Interviewer: The target is an antibiotic biosynthesis monooxygenase from Eubacteriales.

Its sequence: MCGRGILFNVNENIVKCGLESSYIRFVRDLNRYLLAKYPNFYLGLQLYRDRSIPNVFHVIAAYRDVPGIYAVAPIISKRIGDIYESVWGNSVQRTSIVSFLNSKKINL

The starting nanobody, numbered sequentially along its chain: QLQLVESGGGLVQAGGSLRLSCTASGSVPSMGWFRQGPGKEREFVAVIQLEKDAAYYVDSVKGRFTISRDNAKNTLYLQMNSLKSEDTAVYYCAAKTASISKKRYWGKGTRVTVSS

In silico complex, binder last:
């Protein structure tokens, strides 16, 4: 039962102007929290900032492709959403660009 | 149902300091400060997430304002240093209850006026 690989989620997050530095720190804190809480499923994230529109960010989150991931992923997703709403509310608008729950991985 | 009572606003000269307080009627997972300046929309100032004590600030106040809390008193503080005329606003305490609810609760506000 070798290698299931890695699953990715990609979100676009639009941050109200003036909150960008705090948003970056929040993402670091969130990454640390998720690594500690879901070590069997969550592998970390990468954060990218749009070069032209400095309040637009892309978050690429990586998950283990292991048994149980499809059952746990909605729970993790809801927890992340609740944390964003609690801290930011409408100050950060999140859009799912790619979700492995809604997309089929094509192995190349 | 949840009640938030702010205090500590007032008139202060530029470069001065004020400390705002907000007492919540119960324990909440998140509390923060927003402000509304003359002719402006209400804007995010600072939030502390009480489970982890993580604090997040609007960039324009970073390094000048410090949000903190006293868990035993359900009280949130905002220490505002090096105040500028741009900080003139009504400051509102805000709280978010259980994670399922998207509703924020608001205090009545406390006015801060920074004179040149």
């Amino acid at each position: 039962m070798c290698g299931r690989g890695i699953l990715f989620n990609v979100n676009e997050n639009i941050v109200k102007c003036g909150l960008e530095s705090s948003y970056i720190r929040f993402v670091r804190d969130l990454n640390r929290y998720l690594l500690a809480k879901y070590p069997n499923f969550y592998l970390g994230l990468q954060l990218y900032r749009d070069r032209s529109i400095p309040n637009v960010f892309h978050v690429i989150a990586a998950y283990r492709d292991v048994p149980g991931i499809y059952a746990v992923a909605p729970i993790i997703s809801k927890r992340i959403g609740d944390i964003y709403e609690s801290v930011w509310g409408n100050s950060v608008q999140r859009t799912s660009i790619v979700s492995f729950l809604n997309s089929k991985k094509i192995n190349l | 149902q949840l009640q938030l009572v702010e205090s500590g606003g007032g008139l202060v000269q530029a470069g001065g300091s004020l400390r705002l307080s907000c007492t919540a009627s119960g324990s909440v997972p998140s509390m923060g400060w927003f402000r509304q300046g003359p002719g402006k929309e209400r804007e995010f100032v600072a939030v502390i997430q009480l489970e982890k004590d993580a604090a997040y600030y609007v960039d324009s106040v970073k390094g000048r304002f410090t949000i903190s809390r006293d868990n035993a008193k359900n009280t949130l503080y905002l220490q505002m240093n090096s105040l500028k005329s741009e900080d003139t606003a009504v400051y509102y305490c805000a709280a978010k209850t259980a994670s399922i609810s998207k509703k924020r609760y608001w205090g009545k506000g406390t006015r801060v006026t920074v004179s040149s």

Designer: Every structure and outcome here comes from computational prediction, and none is measured in a lab.

Interviewer: The first step makes S30G/Y56D/I100F in the binder. How does it fare?

Designer: It underperforms the start in silico, so the start remains the running best. Neither version has a reliable placement on the target, which leaves no contacts to explain the difference.

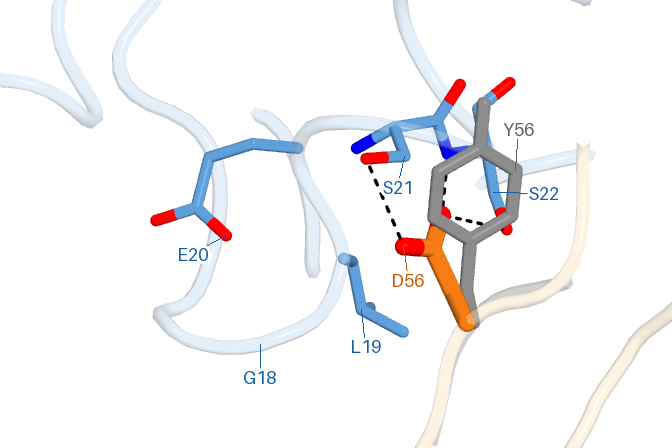
Y56D near target Leu19, Glu20 and Ser22, with the old binder laid onto the new pose, the old side chain gray, the new one orange and target residues blue. Each close-up shows one of several predicted models, with close polar atoms joined by dashes; the text goes by what most predictions agree on, which may be fewer bonds.

Interviewer: What about Y56W/I100E?

Designer: The calculation disfavors it too, and we keep the start. The binder gets a larger ring at 56 and a negative charge at 100, but its pose remains too uncertain to interpret.

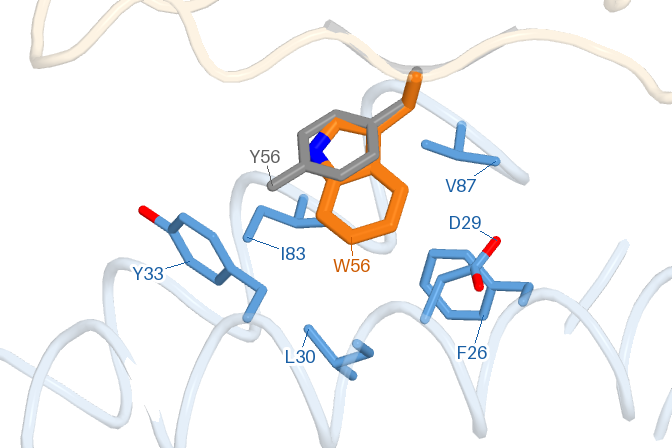
Y56W with target Phe26, Asp29 and Val87, the old binder superimposed on the new pose.

Interviewer: And P29F/I100N?

Designer: That is predicted to improve binding greatly, and it becomes the running best. The binder now has a well-defined pose, with its Phe29 resting against target Ser86, while its Asn100 makes no lasting contact. Replacing proline may free the backbone as well as supply a ring, and asparagine may suit an exposed position better than isoleucine. Either substitution could be responsible.

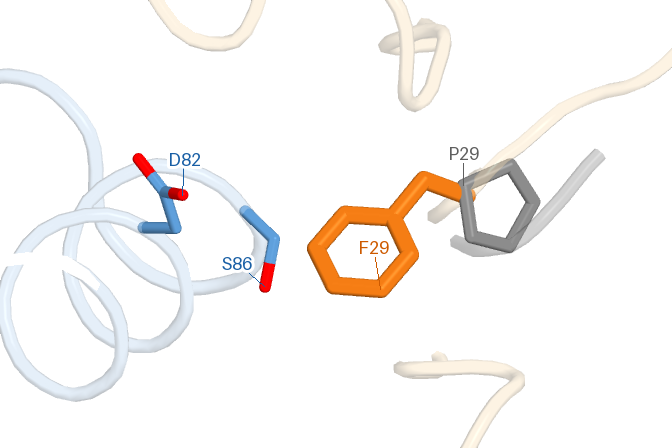
P29F beside target Asp82 and Ser86.

Interviewer: From there, what does F29V/Y56N do?

Designer: It underperforms badly in silico and is dropped. In the running best, binder Tyr56 lies against target Arg25, Phe26, Val87 and Trp88 and hydrogen-bonds to Asp29, bridging two helical stretches. The variant has no dependable pose. Both new side chains are smaller, so lost aromatic surface is a plausible cause.

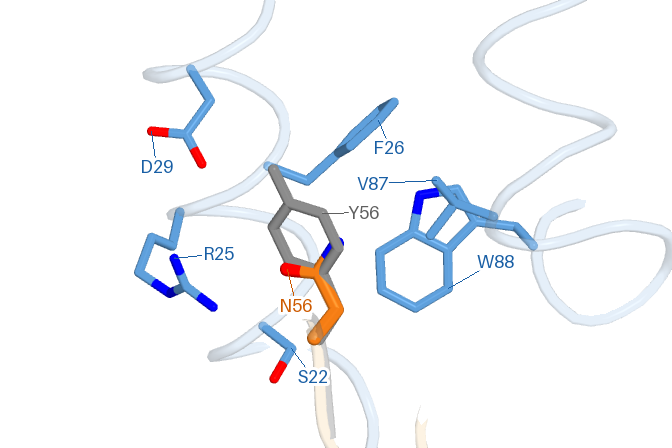
Y56N laid onto the earlier pose, among target Arg25, Phe26, Asp29 and Trp88.

Interviewer: How does V47Y/K52V/Y56W compare?

Designer: The calculation favors it, and all three substitutions carry forward. Binder Lys52 leaned on target Tyr33 alone, whereas Val52 also meets Asp29, Leu30 and Ile83 and makes a backbone hydrogen bond to Arg32. That largely nonpolar patch seems suited to a hydrophobic side chain. Binder Tyr47 touches target Val87 as the valine did, and binder Trp56 keeps the tyrosine's contacts except for target Trp88.

Elsewhere, binder Phe29 and Gln49 gain target Ile83, and binder Ala54 gains target Asp29, while binder Ala55 and Val58 lose target Arg25 and Gly18, respectively. No single substitution can claim the gain.

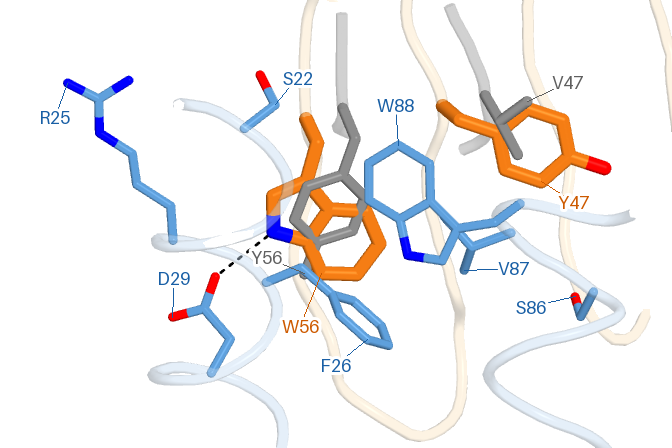
Y56W and V47Y with target Arg25, Phe26, Asp29 and Val87.

Interviewer: What happens with S30H/K96S?

Designer: It is predicted to impair binding severely, so the running best stands. Binder Ser30 was hydrogen-bonded to target Ser86. Binder Lys96 lay against that same serine and held target Glu85 through a salt bridge and a hydrogen bond to its backbone. The variant cannot be placed with confidence. Histidine may crowd a small space, and serine lacks lysine's reach and charge.

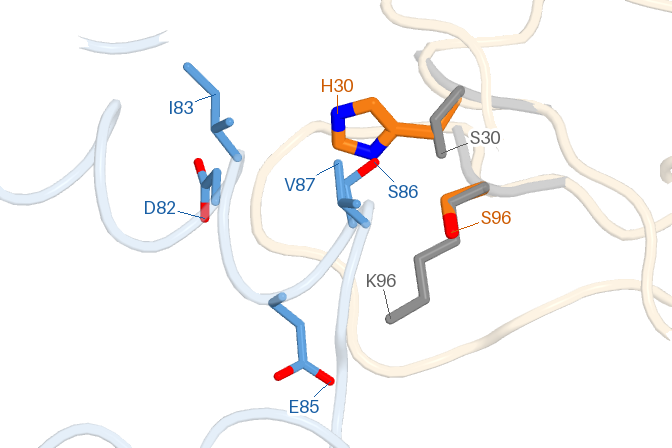
S30H and K96S overlaid on the earlier pose, near target Glu85 and Ser86.

Interviewer: Take F29K/K102Y next.

Designer: The calculation strongly disfavors it, and it is set aside. Binder Phe29 covered target Asp82, Ile83 and Ser86, but Lys29 only grazes Asp82, despite their opposite charges. Binder Tyr102 loses the lysine's faint contact with target Glu85, and binder Ser101 no longer bonds to or rests on target Asp82. The hold on this helix appears to loosen beyond the substituted positions.

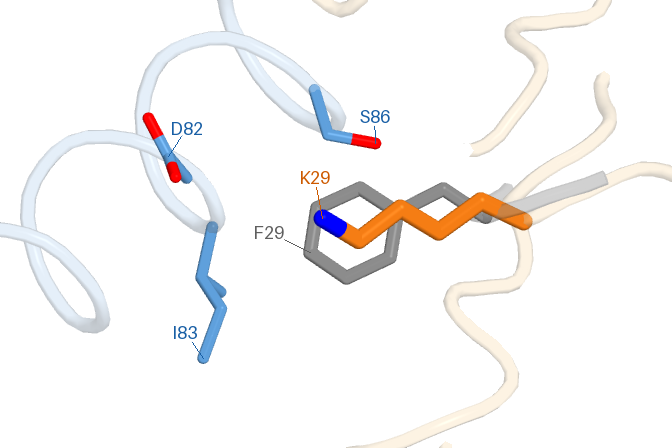
F29K alongside target Asp82, Ile83 and Ser86.

Interviewer: Where does F29H/V52I/R104M land?

Designer: It underperforms by a wide margin in silico and is not kept. The pose becomes uncertain. Histidine is more polar than the binder's Phe29, isoleucine adds bulk where its Val52 sat, and methionine cannot reproduce the hydrogen bond from its Arg104 to the backbone of target Ser86. These effects cannot be separated.

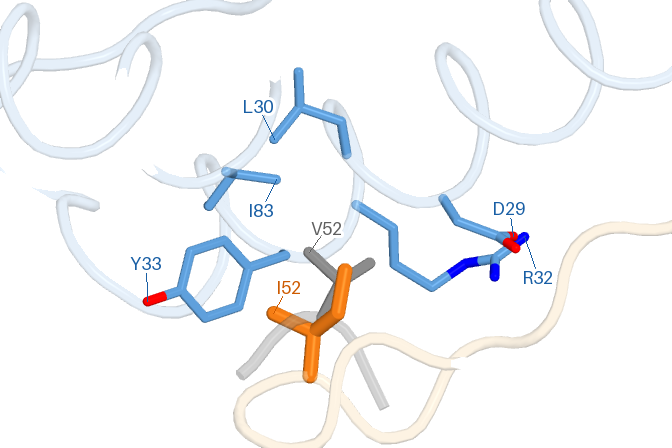
V52I among target Asp29, Leu30, Tyr33 and Ile83.

Interviewer: And V52E/W56H/S101N?

Designer: Predicted binding is greatly impaired, so nothing carries forward. No clear pose emerges. Glutamate at binder 52 would bring a negative charge next to target Asp29 and the nonpolar Leu30 and Ile83, and histidine at 56 offers less surface than tryptophan. Binder Ser101, which bonded to target Asp82, changes too, so the cause stays open.

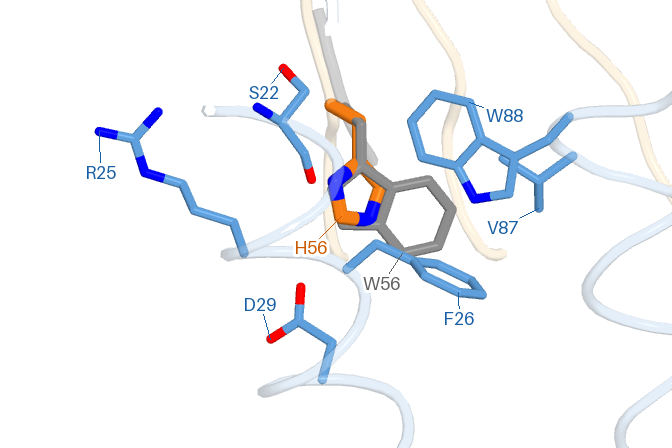
W56H placed on the earlier pose, with target Arg25, Phe26, Asp29 and Val87.

Interviewer: What comes of Y47R/E51K/W56R?

Designer: It is heavily disfavored by the calculation, and the running best holds. The binder again lacks a trustworthy pose. Its Glu51 lay against target Tyr33 and formed a salt bridge with Arg79, which a lysine would be expected to repel. The new arginines also put charge where two binder rings covered target Val87.

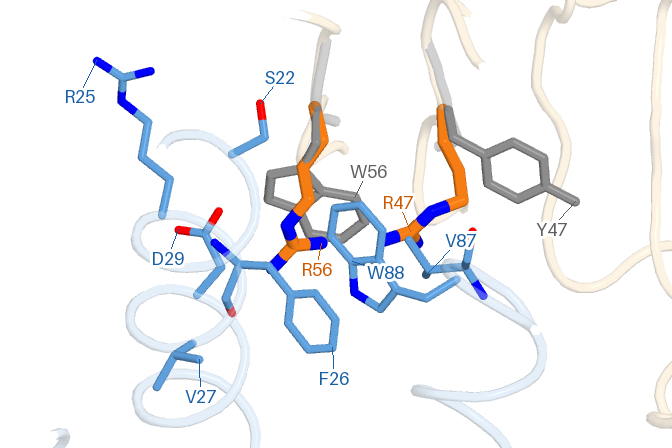
W56R and Y47R superimposed on the earlier pose, near target Phe26, Asp29 and Val87.

Interviewer: How about F29L/S101N?

Designer: It performs about the same in silico, and the running best is retained. Binder Leu29 has no steady contact where phenylalanine met target Asp82, Ile83 and Ser86. Binder Asn101 hydrogen-bonds to target Asp82, as serine did, and adds a bond to its backbone, while binder Asp59 picks up target Leu19. Gains may offset losses, but the ring at 29 is evidently dispensable in this combination.

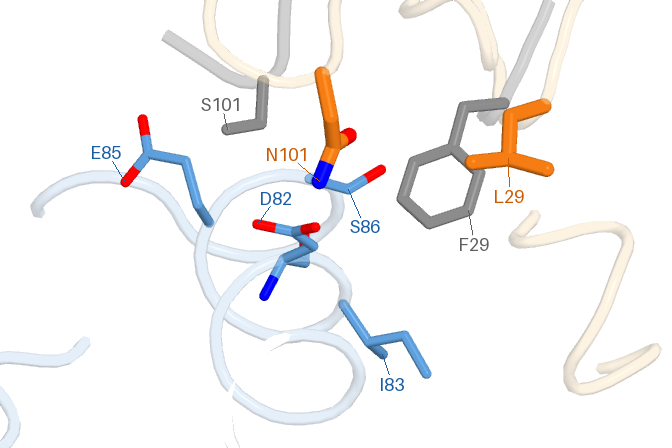
S101N and F29L beside target Asp82, Ile83, Glu85 and Ser86.

Interviewer: What is the result for Q49L/W56L/R104K?

Designer: It is predicted to impair binding sharply and is discarded. Binder Gln49 touched target Ile83 and Val87, binder Trp56 bonded to target Asp29, and binder Arg104 bonded to the backbone of target Ser86. The variant has no settled placement. Leucine supplies neither a flat ring nor a side-chain hydrogen bond, so hydrophobicity alone may be insufficient, though the shorter lysine could also matter.

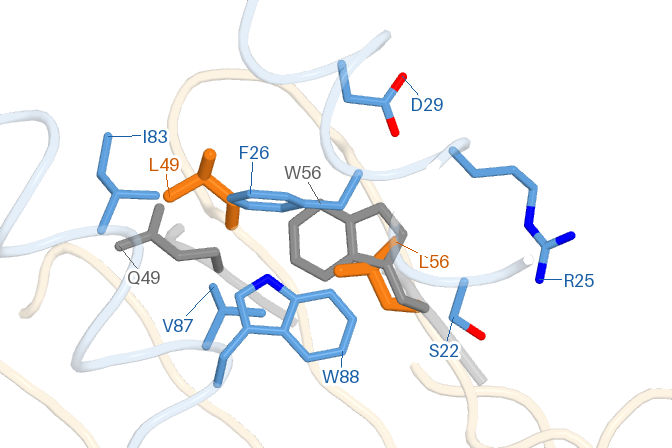
W56L and Q49L with target Phe26, Asp29, Ile83 and Val87.

Interviewer: What does W56Y do on its own?

Designer: It outperforms the running best in silico and takes its place. Binder Tyr56 keeps target Arg25, Phe26 and the hydrogen bond to Asp29, and trades Val87 for Ser22 and Trp88. New hydrogen bonds also join binder Gln49 to target Ser86, and binder Asp59 and Lys62 to target Ser21. The smaller ring may let the whole face seat better. This suggests that the earlier gain from V47Y/K52V/Y56W came from position 47, 52 or both.

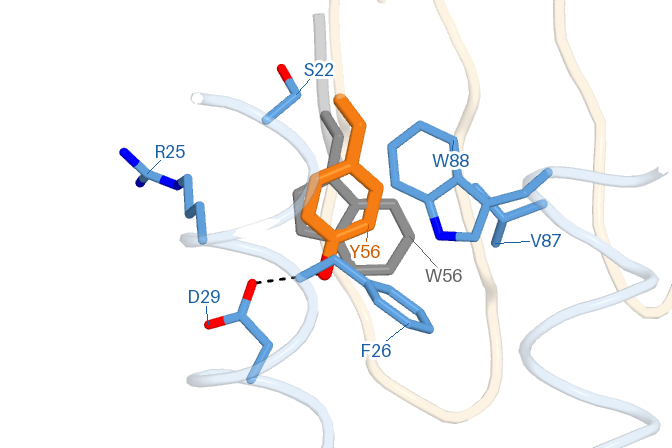
W56Y among target Ser22, Arg25, Phe26, Asp29 and Trp88.

Interviewer: And V52L/S101V?

Designer: The pair is predicted to improve binding, giving a new running best. Binder Val52 by now touched only target Asp29 and Ile83, and the longer Leu52 adds Phe26, Leu30 and Tyr33, plausibly filling the space between the helices. Binder Val101 gives up serine's hydrogen bond to target Asp82 but lies against both Asp82 and Glu85.

Binder Lys96 exchanges packing on target Glu85 for a bond to its backbone, and the bonds to target Ser21 disappear. Better packing may outweigh those losses, although neither substitution is tested alone.

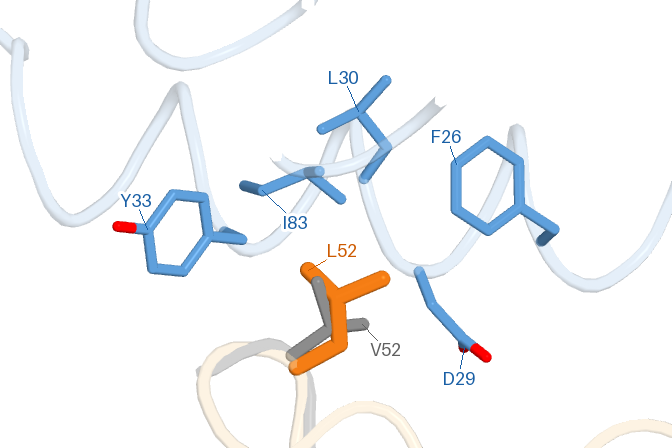
V52L with target Phe26, Asp29, Leu30, Tyr33 and Ile83.

Interviewer: How does Y56I fare?

Designer: The calculation disfavors it strongly, so tyrosine stays. Binder Ile56 retains only target Trp88, losing Ser22, Arg25, Phe26 and the hydrogen bond to Asp29. Binder Phe44 also comes away from target Leu19, Val87 and Trp88, and binder Lys62 approaches the like-charged target Arg25. A new contact between binder Ala54 and target Asp29 does not compensate. This lone substitution suggests that the site needs the reach of a ring, its hydrogen-bond donor, or both.

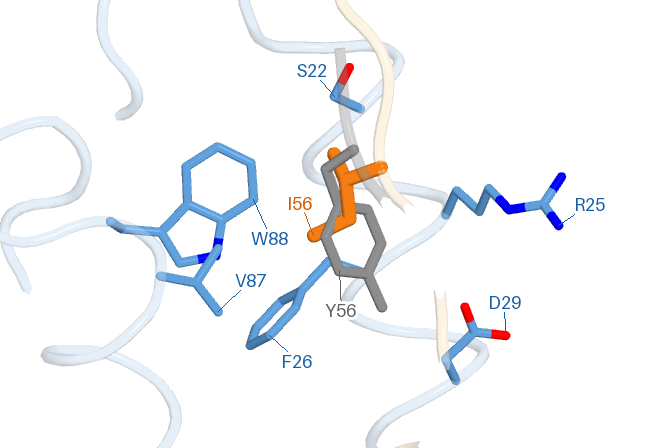
Y56I near target Arg25, Phe26, Asp29 and Trp88.

Interviewer: What about S30R/K96V?

Designer: It underperforms severely in silico and is left behind. The pose is no longer well defined. Arginine is probably too large where binder Ser30 sat against target Ser86 and bonded to its backbone, and valine cannot replace the salt bridge from binder Lys96 to target Glu85. As with S30H/K96S, both positions change together, so their shares are unknown.

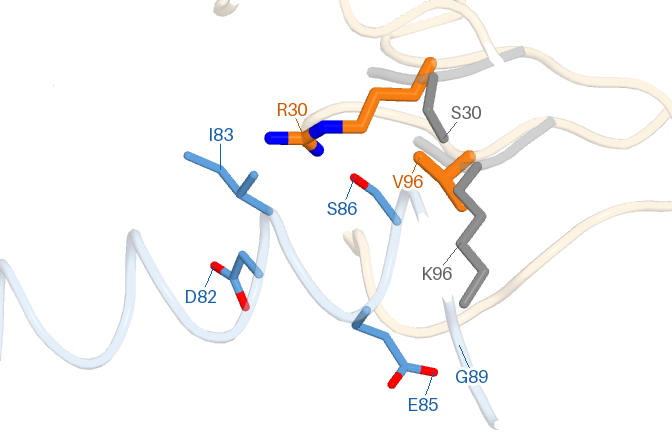
S30R and K96V beside target Glu85 and Ser86.

Interviewer: How does Y47H/Q49Y compare?

Designer: A large impairment of binding is predicted, and the running best is unchanged. Binder His47 only brushes target Val87, on which tyrosine rested. Binder Tyr49 touches target Ser86 and Val87 but lacks glutamine's hydrogen bond to Ser86 and its contact with Ile83. Although binder Tyr56 gains target Val87, binder Phe29 loses target Asp82 and Ile83, and binder Ser30 loses its packing against target Ser86. A bulky ring at 49 may push those neighbors off the helix.

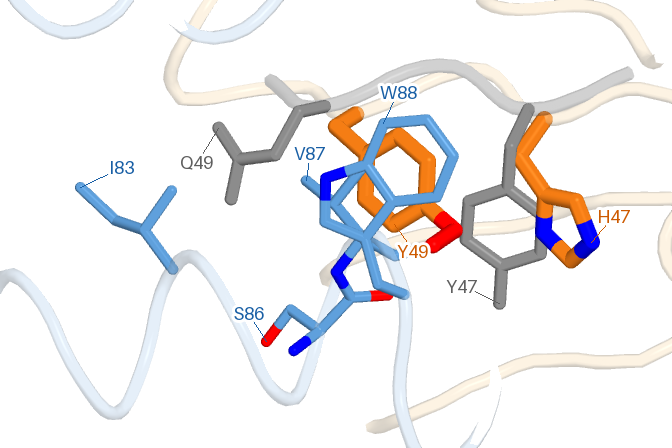
Q49Y and Y47H with target Ile83, Ser86 and Val87.

Interviewer: And F29Y/K102T?

Designer: Predicted binding is essentially unchanged, so the running best stays. Binder Tyr29 keeps target Asp82 and Ser86 but loses Ile83, and binder Thr102 merely skims target Glu85, where lysine lay more closely. Those contacts appear to have some slack.

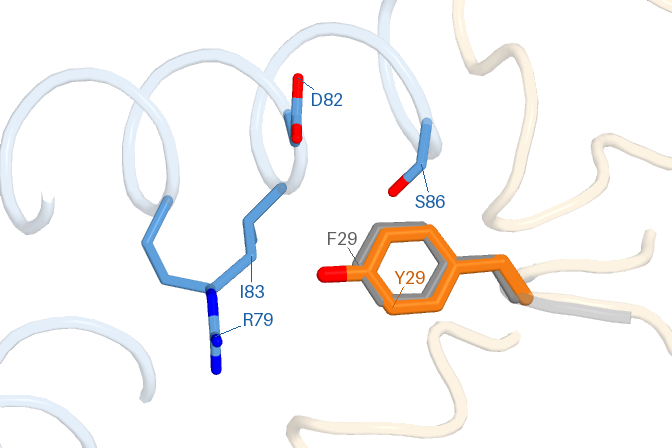
F29Y near target Arg79, Asp82, Ile83 and Ser86.

Interviewer: Which design is best overall?

Designer: The one reached with V52L/S101V. It differs from the start by P29F/V47Y/K52L/I100N/S101V, far outperforms it in silico, and has a confidently predicted interface.

Its sequence: QLQLVESGGGLVQAGGSLRLSCTASGSVFSMGWFRQGPGKEREFVAYIQLELDAAYYVDSVKGRFTISRDNAKNTLYLQMNSLKSEDTAVYYCAAKTASNVKKRYWGKGTRVTVSS

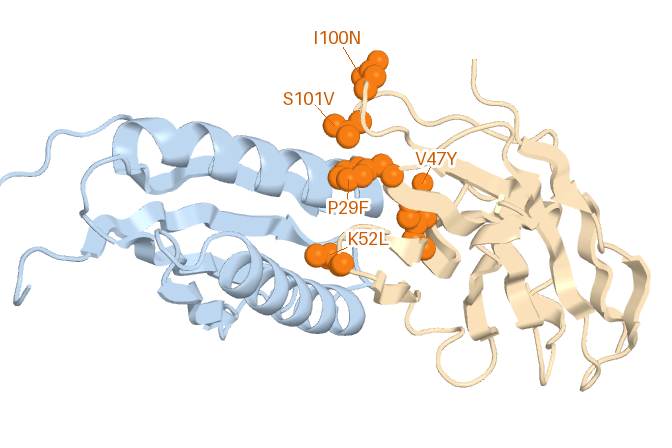
The whole final complex, with the target pale blue, the binder pale orange and side chains that differ from the start as orange spheres.

Interviewer: What does this target want from a binder?

Designer: The predictions favor a binder that spans two helical stretches, roughly target Ser22 to Tyr33 and Arg79 to Trp88. The clearest evidence is at binder 56, where an aromatic ring that can donate a hydrogen bond to target Asp29 does best: tyrosine beats tryptophan and is far ahead of isoleucine. The favored design also has leucine at 52 between the helices, with binder Phe44, Tyr47 and Gln49 gathered around target Val87.

Around that core, it keeps binder Glu51 paired with target Arg79, binder Lys96 paired with target Glu85, and a small serine at binder 30 against target Ser86. Binder 29 and 101 allow more variety. Phenylalanine and valine are retained there, but tyrosine or leucine at 29 and asparagine at 101 appear in variants that hold level.

The predictions disfavor variants that remove the ring at binder 56, enlarge 30 or 49, break the salt bridges, or introduce charge at 29, 47, 52 or 56. Apart from position 56, those warnings rest on combined substitutions, so each is an inference about its own position.